# Fitting a helical minibinder to 2-phospho-L-lactate guanylyltransferase

This site on 2-phospho-L-lactate guanylyltransferase from Alphaproteobacteria poses a mixed chemical problem. Leucines, prolines and a phenylalanine lie among charged side chains and exposed backbone, so a partner must cover greasy patches while satisfying polar groups that would otherwise bond to water.

The target sequence is: MIRPTLVVMVKEPRAGRVKTRLGRDISQTAAAWWFRHQCTRLLRRLDDPRWHLFLAVSPDRAGLTSRKWPAHLPRLPQGQGDLGDRMARIFRSLPGPTAIIGADIPGIQPDHIARAFRALGQNDAVFGPAHDGGYWLIGLKHTPPATLFQNTRWSTEHALTDTIATLPGKRIALIDTLRDVDTAADLPRIF

The starting minibinder, 83 residues long, is: SNEDKLIRMRDLLDSLQEMADVYMEEPSDQVHHSIMITAKLIERAAKQMKDPSEEEKKQRDEILKKASEVIKEHMEFVDELNQ

Structure prediction before any mutation:
Amino acid sequence: MIRPTLVVMVKEPRAGRVKTRLGRDISQTAAAWWFRHQCTRLLRRLDDPRWHLFLAVSPDRAGLTSRKWPAHLPRLPQGQGDLGDRMARIFRSLPGPTAIIGADIPGIQPDHIARAFRALGQNDAVFGPAHDGGYWLIGLKHTPPATLFQNTRWSTEHALTDTIATLPGKRIALIDTLRDVDTAADLPRIF
Amino acid sequence: SNEDKLIRMRDLLDSLQEMADVYMEEPSDQVHHSIMITAKLIERAAKQMKDPSEEEKKQRDEILKKASEVIKEHMEFVDELNQ
Repeated sequence: MIRPTLVVMVKEPRAGRVKTRLGRDISQTAAAWWFRHQCTRLLRRLDDPRWHLFLAVSPDRAGLTSRKWPAHLPRLPQGQGDLGDRMARIFRSLPGPTAIIGADIPGIQPDHIARAFRALGQNDAVFGPAHDGGYWLIGLKHTPPATLFQNTRWSTEHALTDTIATLPGKRIALIDTLRDVDTAADLPRIF
Repeated sequence: SNEDKLIRMRDLLDSLQEMADVYMEEPSDQVHHSIMITAKLIERAAKQMKDPSEEEKKQRDEILKKASEVIKEHMEFVDELNQ
């Protein structure tokens, strides 16, 4: 079995640009610090010998040089385009099995990732659904079809359904449903 | 497929060139590490091609040559910085 790769999509954080809801509830500087801290904890927690751990960074140059992320993790630039273009590029760059997650879901545990890769043993794709109609994880066993992500309605409750529709004839698994941090009230409970 | 491998190699070569350019502007250990890993991924994709046609071999070898040139220039620059 080829050792799979987990890719965490990270964005260079700036005050007021990290998460609008968190910035609204607490100072924009404090929100940026909290998000950075949570991402660092997540990356440390998911650094696991069962898979290779990569970062996919954005913007390309700032993300490649950023000192905010662990230096030992290899970084791939996300490149141009929308979320679908960027994720497709990540999947094309790696041999598979590959799973992509965002950095904004602090509840992700190694066992969630392990289940995703286990599901790819018998399925072509795996999704971790979010309860808002999106997903916190997408994984593929092999190189994606050229149709992947075409016409997907990002930032809507249709994102998961649209993405699955771009994988016709593929076996799809769904794993754990998770939620992201959605208010400043979540900050004290997570610490 | 071999075409998927060639596409992967081309995408990775683009990333490799971008990383090398970034390193020259702002040297760092993490960018160097990413350069070396990316070069390994290109080599791996080339080795995984099965029974490539003559045209596929030509494209593969051209990408490998370009990647090798990027790495050679990068390592020369790294050596200059360590003097």

Every structure here, and every verdict on whether binding rises, falls or holds, is computed rather than measured.

The binder's first helix runs from the target's R92 and S93 toward R61 and L64, while its second lies along the target's H72, P74 and F54. Each mutant is built from and compared with the reference, meaning the best design so far.

## 1. R44N

The R44N mutant should bind the target more tightly than the starting design, and it becomes the reference. Neither arginine nor asparagine makes lasting contact with the target from this second-helix position, so the contacts do not explain the gain.

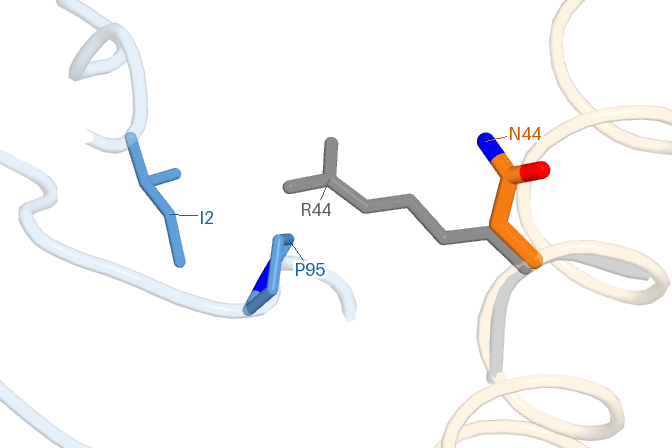
R44N with target I2 and P95, showing the old side chain in gray, the new in orange and target residues in blue. Here and below, any dashes link polar atoms that lie close in one sampled model; the description keeps to bonds found in a majority of the models.

## 2. D4N, R8K and H33Y

If we introduce D4N, R8K and H33Y, we can expect far looser binding. In the reference, binder D4 rests on target T143, binder R8 hydrogen-bonds to T143 and the backbone of R92 and L94, and binder H33 bonds to the target's H72 backbone. The mutant cannot be placed reliably. Lysine may fail to reproduce arginine's spread of hydrogen bonds, but no swap is isolated.

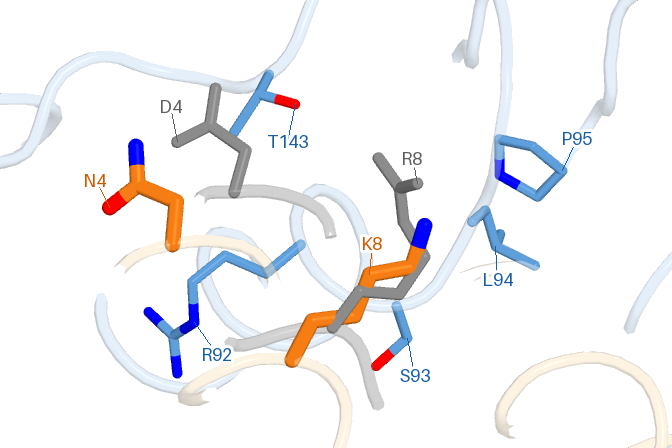
R8K and D4N beside target R92, S93, L94, P95 and T143.

## 3. D4S, M19N and Q30W

The thing to know about D4S, M19N and Q30W is that together they greatly weaken the predicted interaction. Binder M19 normally lies against target L64 and L76, while binder Q30 hydrogen-bonds to the backbone of T65 and S66. No dependable complex emerges. Polar asparagine beside leucines, or bulky tryptophan against a loop, could be responsible.

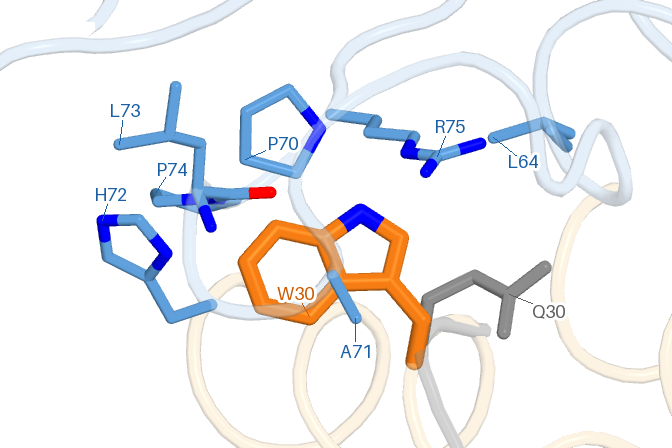
Q30W overlaid on the earlier pose, with target L64 and P70 through R75.

## 4. R8W, E26N and H33D

The mutant carrying R8W, E26N and H33D should bind far less tightly than the reference. It replaces the backbone-bonding R8 and H33 along with E26, a binder loop residue touching target T65, and its placement is uncertain. Tryptophan cannot donate hydrogen bonds as extensively as arginine, which may account for part of the loss.

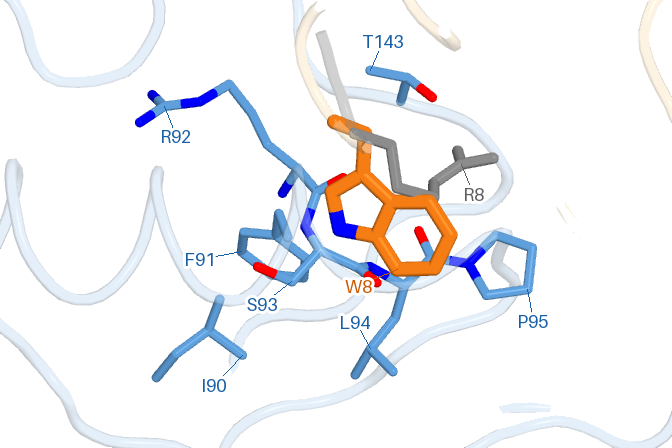
R8W superimposed on the earlier pose, with target I90 through P95 and T143.

## 5. D4A, M19Q and V31A

With D4A, M19Q and V31A, what we see is much looser predicted binding. In the reference, M19 and V31 reach target L64 from different binder helices. Making one polar and shortening the other plausibly strips its hydrophobic cover, although the mutant yields no trustworthy arrangement to confirm this.

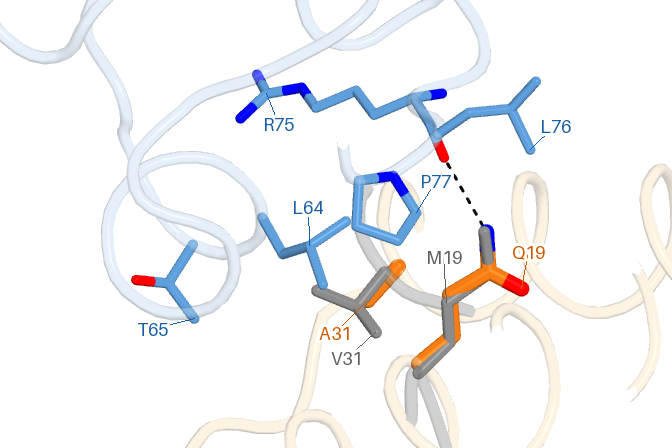
M19Q and V31A with target L64, T65, R75, L76 and P77.

## 6. E18V

E18V is predicted to strengthen the interaction, and it joins R44N in the reference. This first-helix glutamate touches target P77 and D60, bringing negative charges together. Valine is neutral and only grazes D60 and L64. The gain probably comes from relieving repulsion, a reminder that less contact can be better.

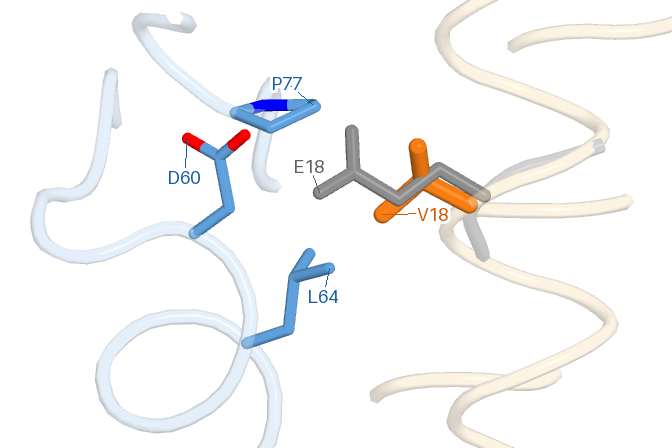
E18V near target D60, L64 and P77.

## 7. D4A, M19A and I37V

The D4A, M19A and I37V mutant should bind about as well as the reference, which stays unchanged. Binder A4 still meets target T143, and binder V37 keeps isoleucine's contacts with F54 and P74. Binder A19 loses target L76 and merely brushes L64, while binder L41 gains target L94. Either methionine's packing is dispensable or the other changes offset its loss.

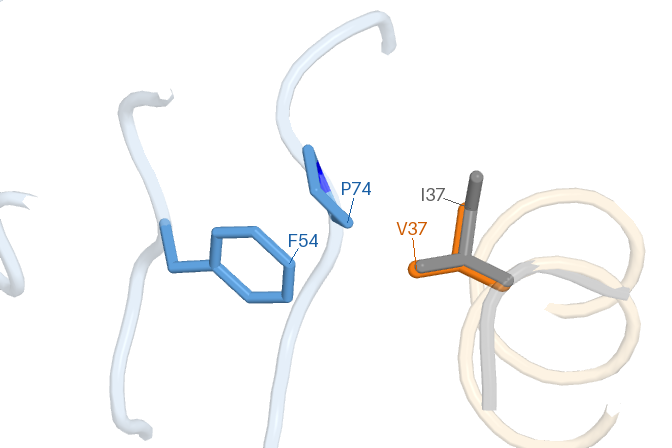
I37V against target F54 and P74.

## 8. D11Q

If we introduce D11Q, we can expect steady binding, so the swap is not kept. The first-helix aspartate forms a salt bridge with target R92. Glutamine hydrogen-bonds to it instead and lies against R89, R92 and S93, but binder R8 loses its bonds to T143 and the R92 backbone. Gains and losses appear to cancel.

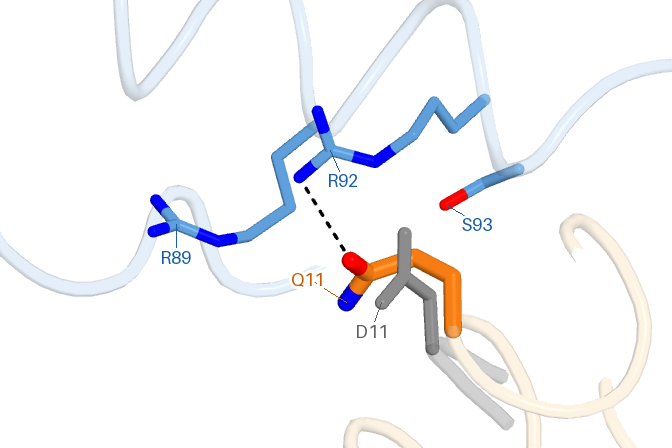
D11Q with target R89, R92 and S93.

## 9. D21K, S28L and I37V

Together, D21K, S28L and I37V strengthen the modelled interaction, and all are carried forward. In the binder's loop, L28 settles against target T65, where serine has no lasting contact. Binder K21 gives up aspartate's faint touch on target R61, and binder V37 stays on F54 and P74.

Elsewhere, binder E26 gains a salt bridge to target R61, Q30 a hydrogen bond to the target's L64 backbone, and L41 contact with target L94. The loop may be seating better, but no single swap can claim the credit.

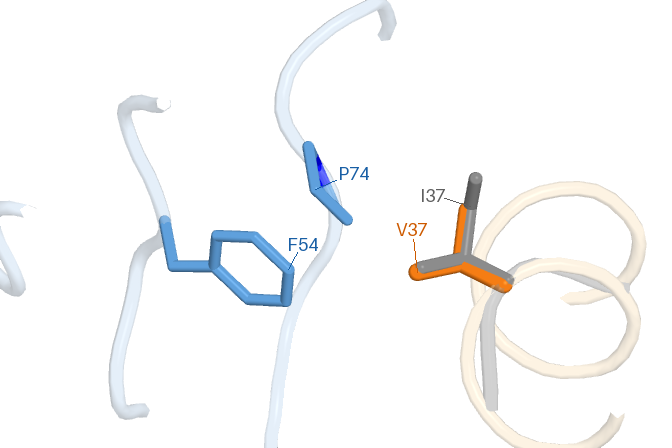
I37V beside target F54 and P74.

## 10. D4S

The D4S mutant should hold the target about as well as the reference, and it is not adopted. Near the start of the first helix, serine rests on target T143 as aspartate does, suggesting that this contact needs no charge.

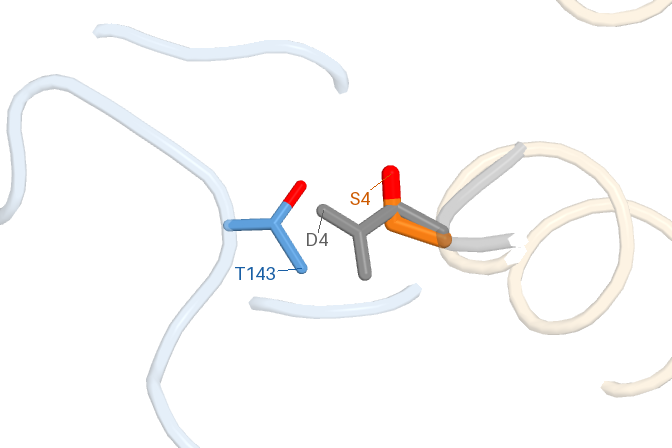
D4S next to target T143.

## 11. Q30R

Introducing Q30R gives steady predicted binding, and the reference keeps glutamine. Arginine preserves the bonds to the target's T65 and S66 backbone but loses that to L64. It adds packing against T65 and R67 while bringing positive charge close to target R67 and R75. Binder V31 and H33 also gain packing, on target T65 and H72 respectively, so extra contact may balance the costs.

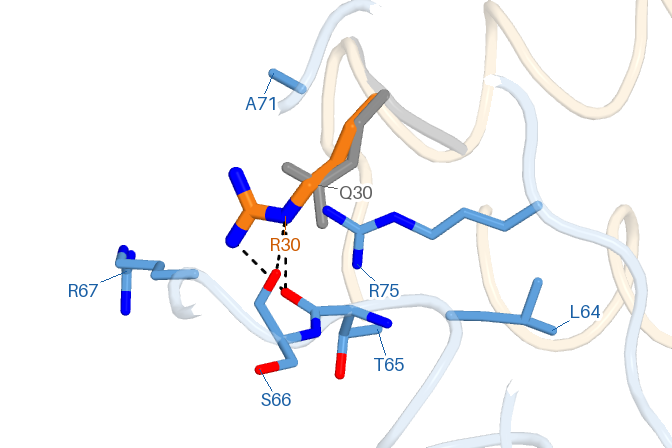
Q30R among target L64 through R67, A71 and R75.

## 12. D4E

The thing to know about D4E is that it leaves the predicted interaction essentially alone, so aspartate stays. The longer glutamate still lies against target T143 and finds no new partner.

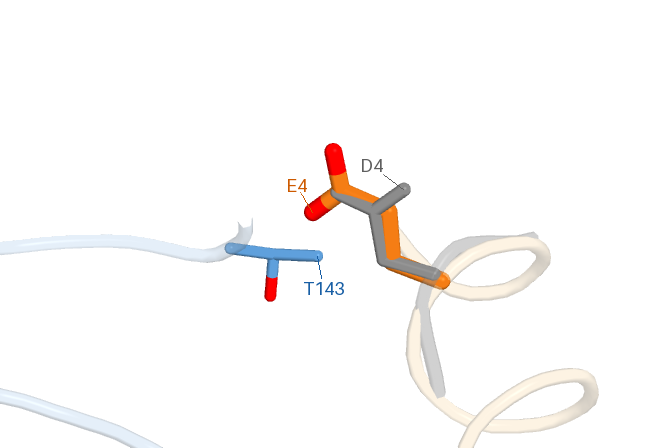
D4E alongside target T143.

## 13. R8L, D11H and H33T

The R8L, D11H and H33T mutant should bind less tightly than the reference. Binder L8 still touches target S93, L94 and P95, but its side chain cannot hydrogen-bond. Binder H11 meets target R92 without a salt bridge, and binder T33 only skims A71 and H72, losing histidine's backbone bond.

Binder Q30 also loses its bond to target L64, and L41 its contact with target L94. New packing on target R61 and R75 apparently cannot make up for the missing polar interactions.

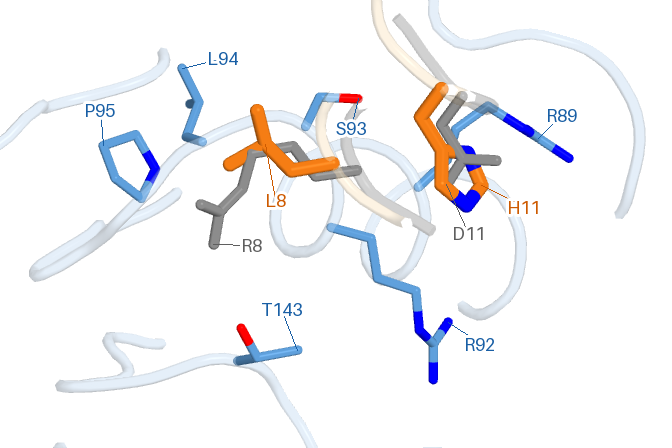
R8L and D11H with target R89, R92 through P95 and T143.

## 14. V22K, H33D and D51N

If we make V22K, H33D and D51N, the prediction is far looser binding. Binder V22 ordinarily nestles against target R61 and L64, binder H33 engages H72 and P74, and binder D51 has no lasting contact. The mutant's position is unresolved. Lysine might repel R61, and the short aspartate might forfeit histidine's backbone bond.

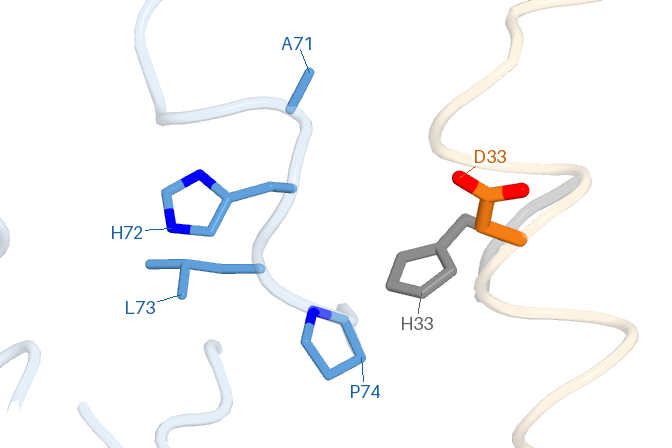
H33D laid onto the earlier pose, with target A71 through P74.

## 15. M19R, E25K and Q30R

Combining M19R, E25K and Q30R is expected to weaken the interaction sharply, and no convincing complex forms. Since Q30R alone is tolerated, suspicion falls on the other swaps or the accumulated positive charge. M19R puts a charge where methionine meets target leucines, and E25K turns the salt-bridge partner of target R61 into a like charge.

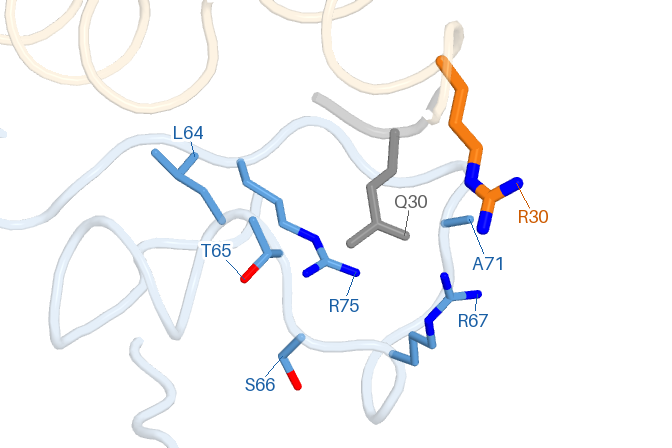
Q30R mapped onto the earlier pose, with target L64 through R67, A71 and R75.

## 16. L12W

The L12W mutant should bind far less tightly than the reference. The first-helix leucine sits against target S93, and with tryptophan the binder has no reliable placement. The large, rigid ring probably does not fit the space that leucine occupies.

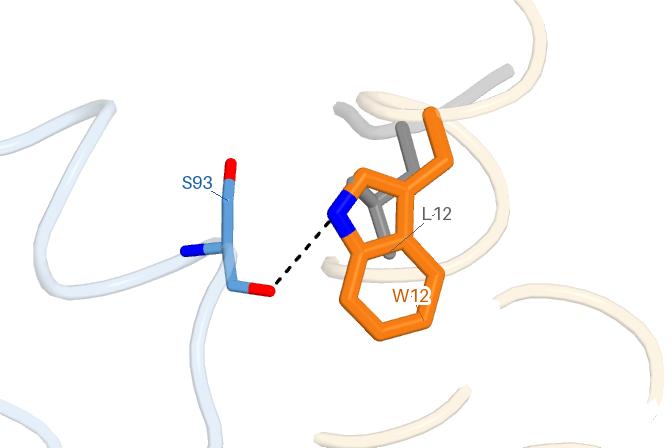
L12W facing target S93.

## 17. D4A

With D4A alone, we can expect steady binding, and the reference stands. Alanine retains the contact with target T143, as serine and glutamate do, so this position seems to depend little on charge or length.

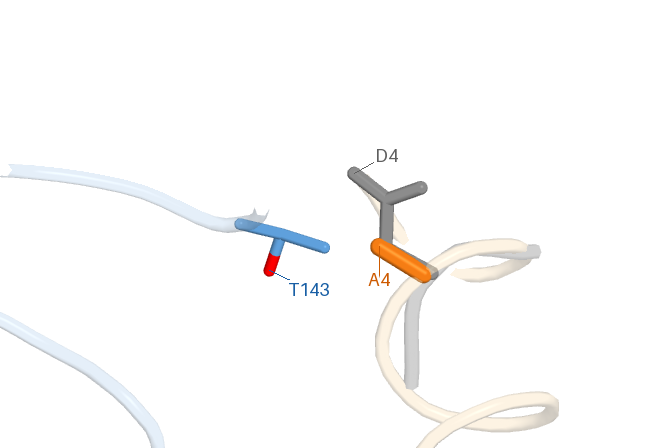
D4A beside target T143.

## What the predictions favor

The best design carries E18V, D21K, S28L, I37V and R44N. It is predicted to bind far better than the start, with a confidently modelled interface.

Its sequence is: SNEDKLIRMRDLLDSLQVMAKVYMEEPLDQVHHSIMVTAKLIENAAKQMKDPSEEEKKQRDEILKKASEVIKEHMEFVDELNQ

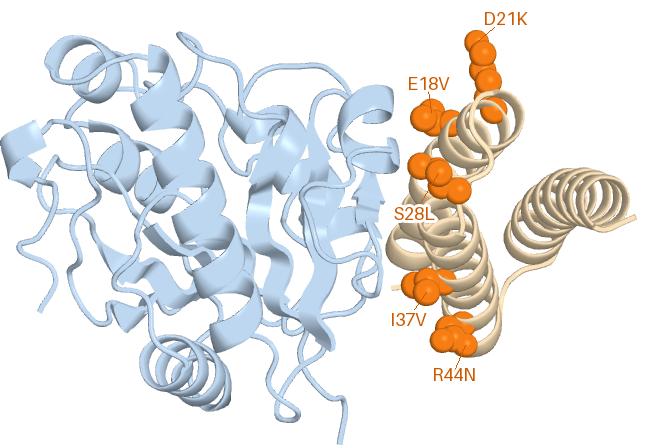
The final complex, with the target pale blue, the binder pale orange and side chains that differ from the start as orange spheres.

The predictions favor a binder that hydrogen-bonds to exposed target backbone, here through R8, Q30, H33 and S34. Arginine also serves at position 30, the evidence for R8 and H33 comes from combined swaps, and S34 is untested. Acids suit positions facing target arginines: binder E25 and E26 pair with R61, and binder D11 with R92, although glutamine does as well there. Beside target D60, binder position 18 does better with neutral valine.

For packing, the favored design uses moderately sized hydrophobic side chains at binder L12, M19, V22, L28, V37 and L41. Position 19 accepts alanine in one combination, whereas every mutant with a polar or charged residue there fares much worse, always alongside other swaps. Position 4 is permissive, and asparagine is preferred to arginine at 44 for reasons the contacts do not reveal.

The predictions argue against a bulky ring at position 12, an acid at 18, and combinations that remove backbone-bonding side chains or put positive charge at 19, 22 or 25.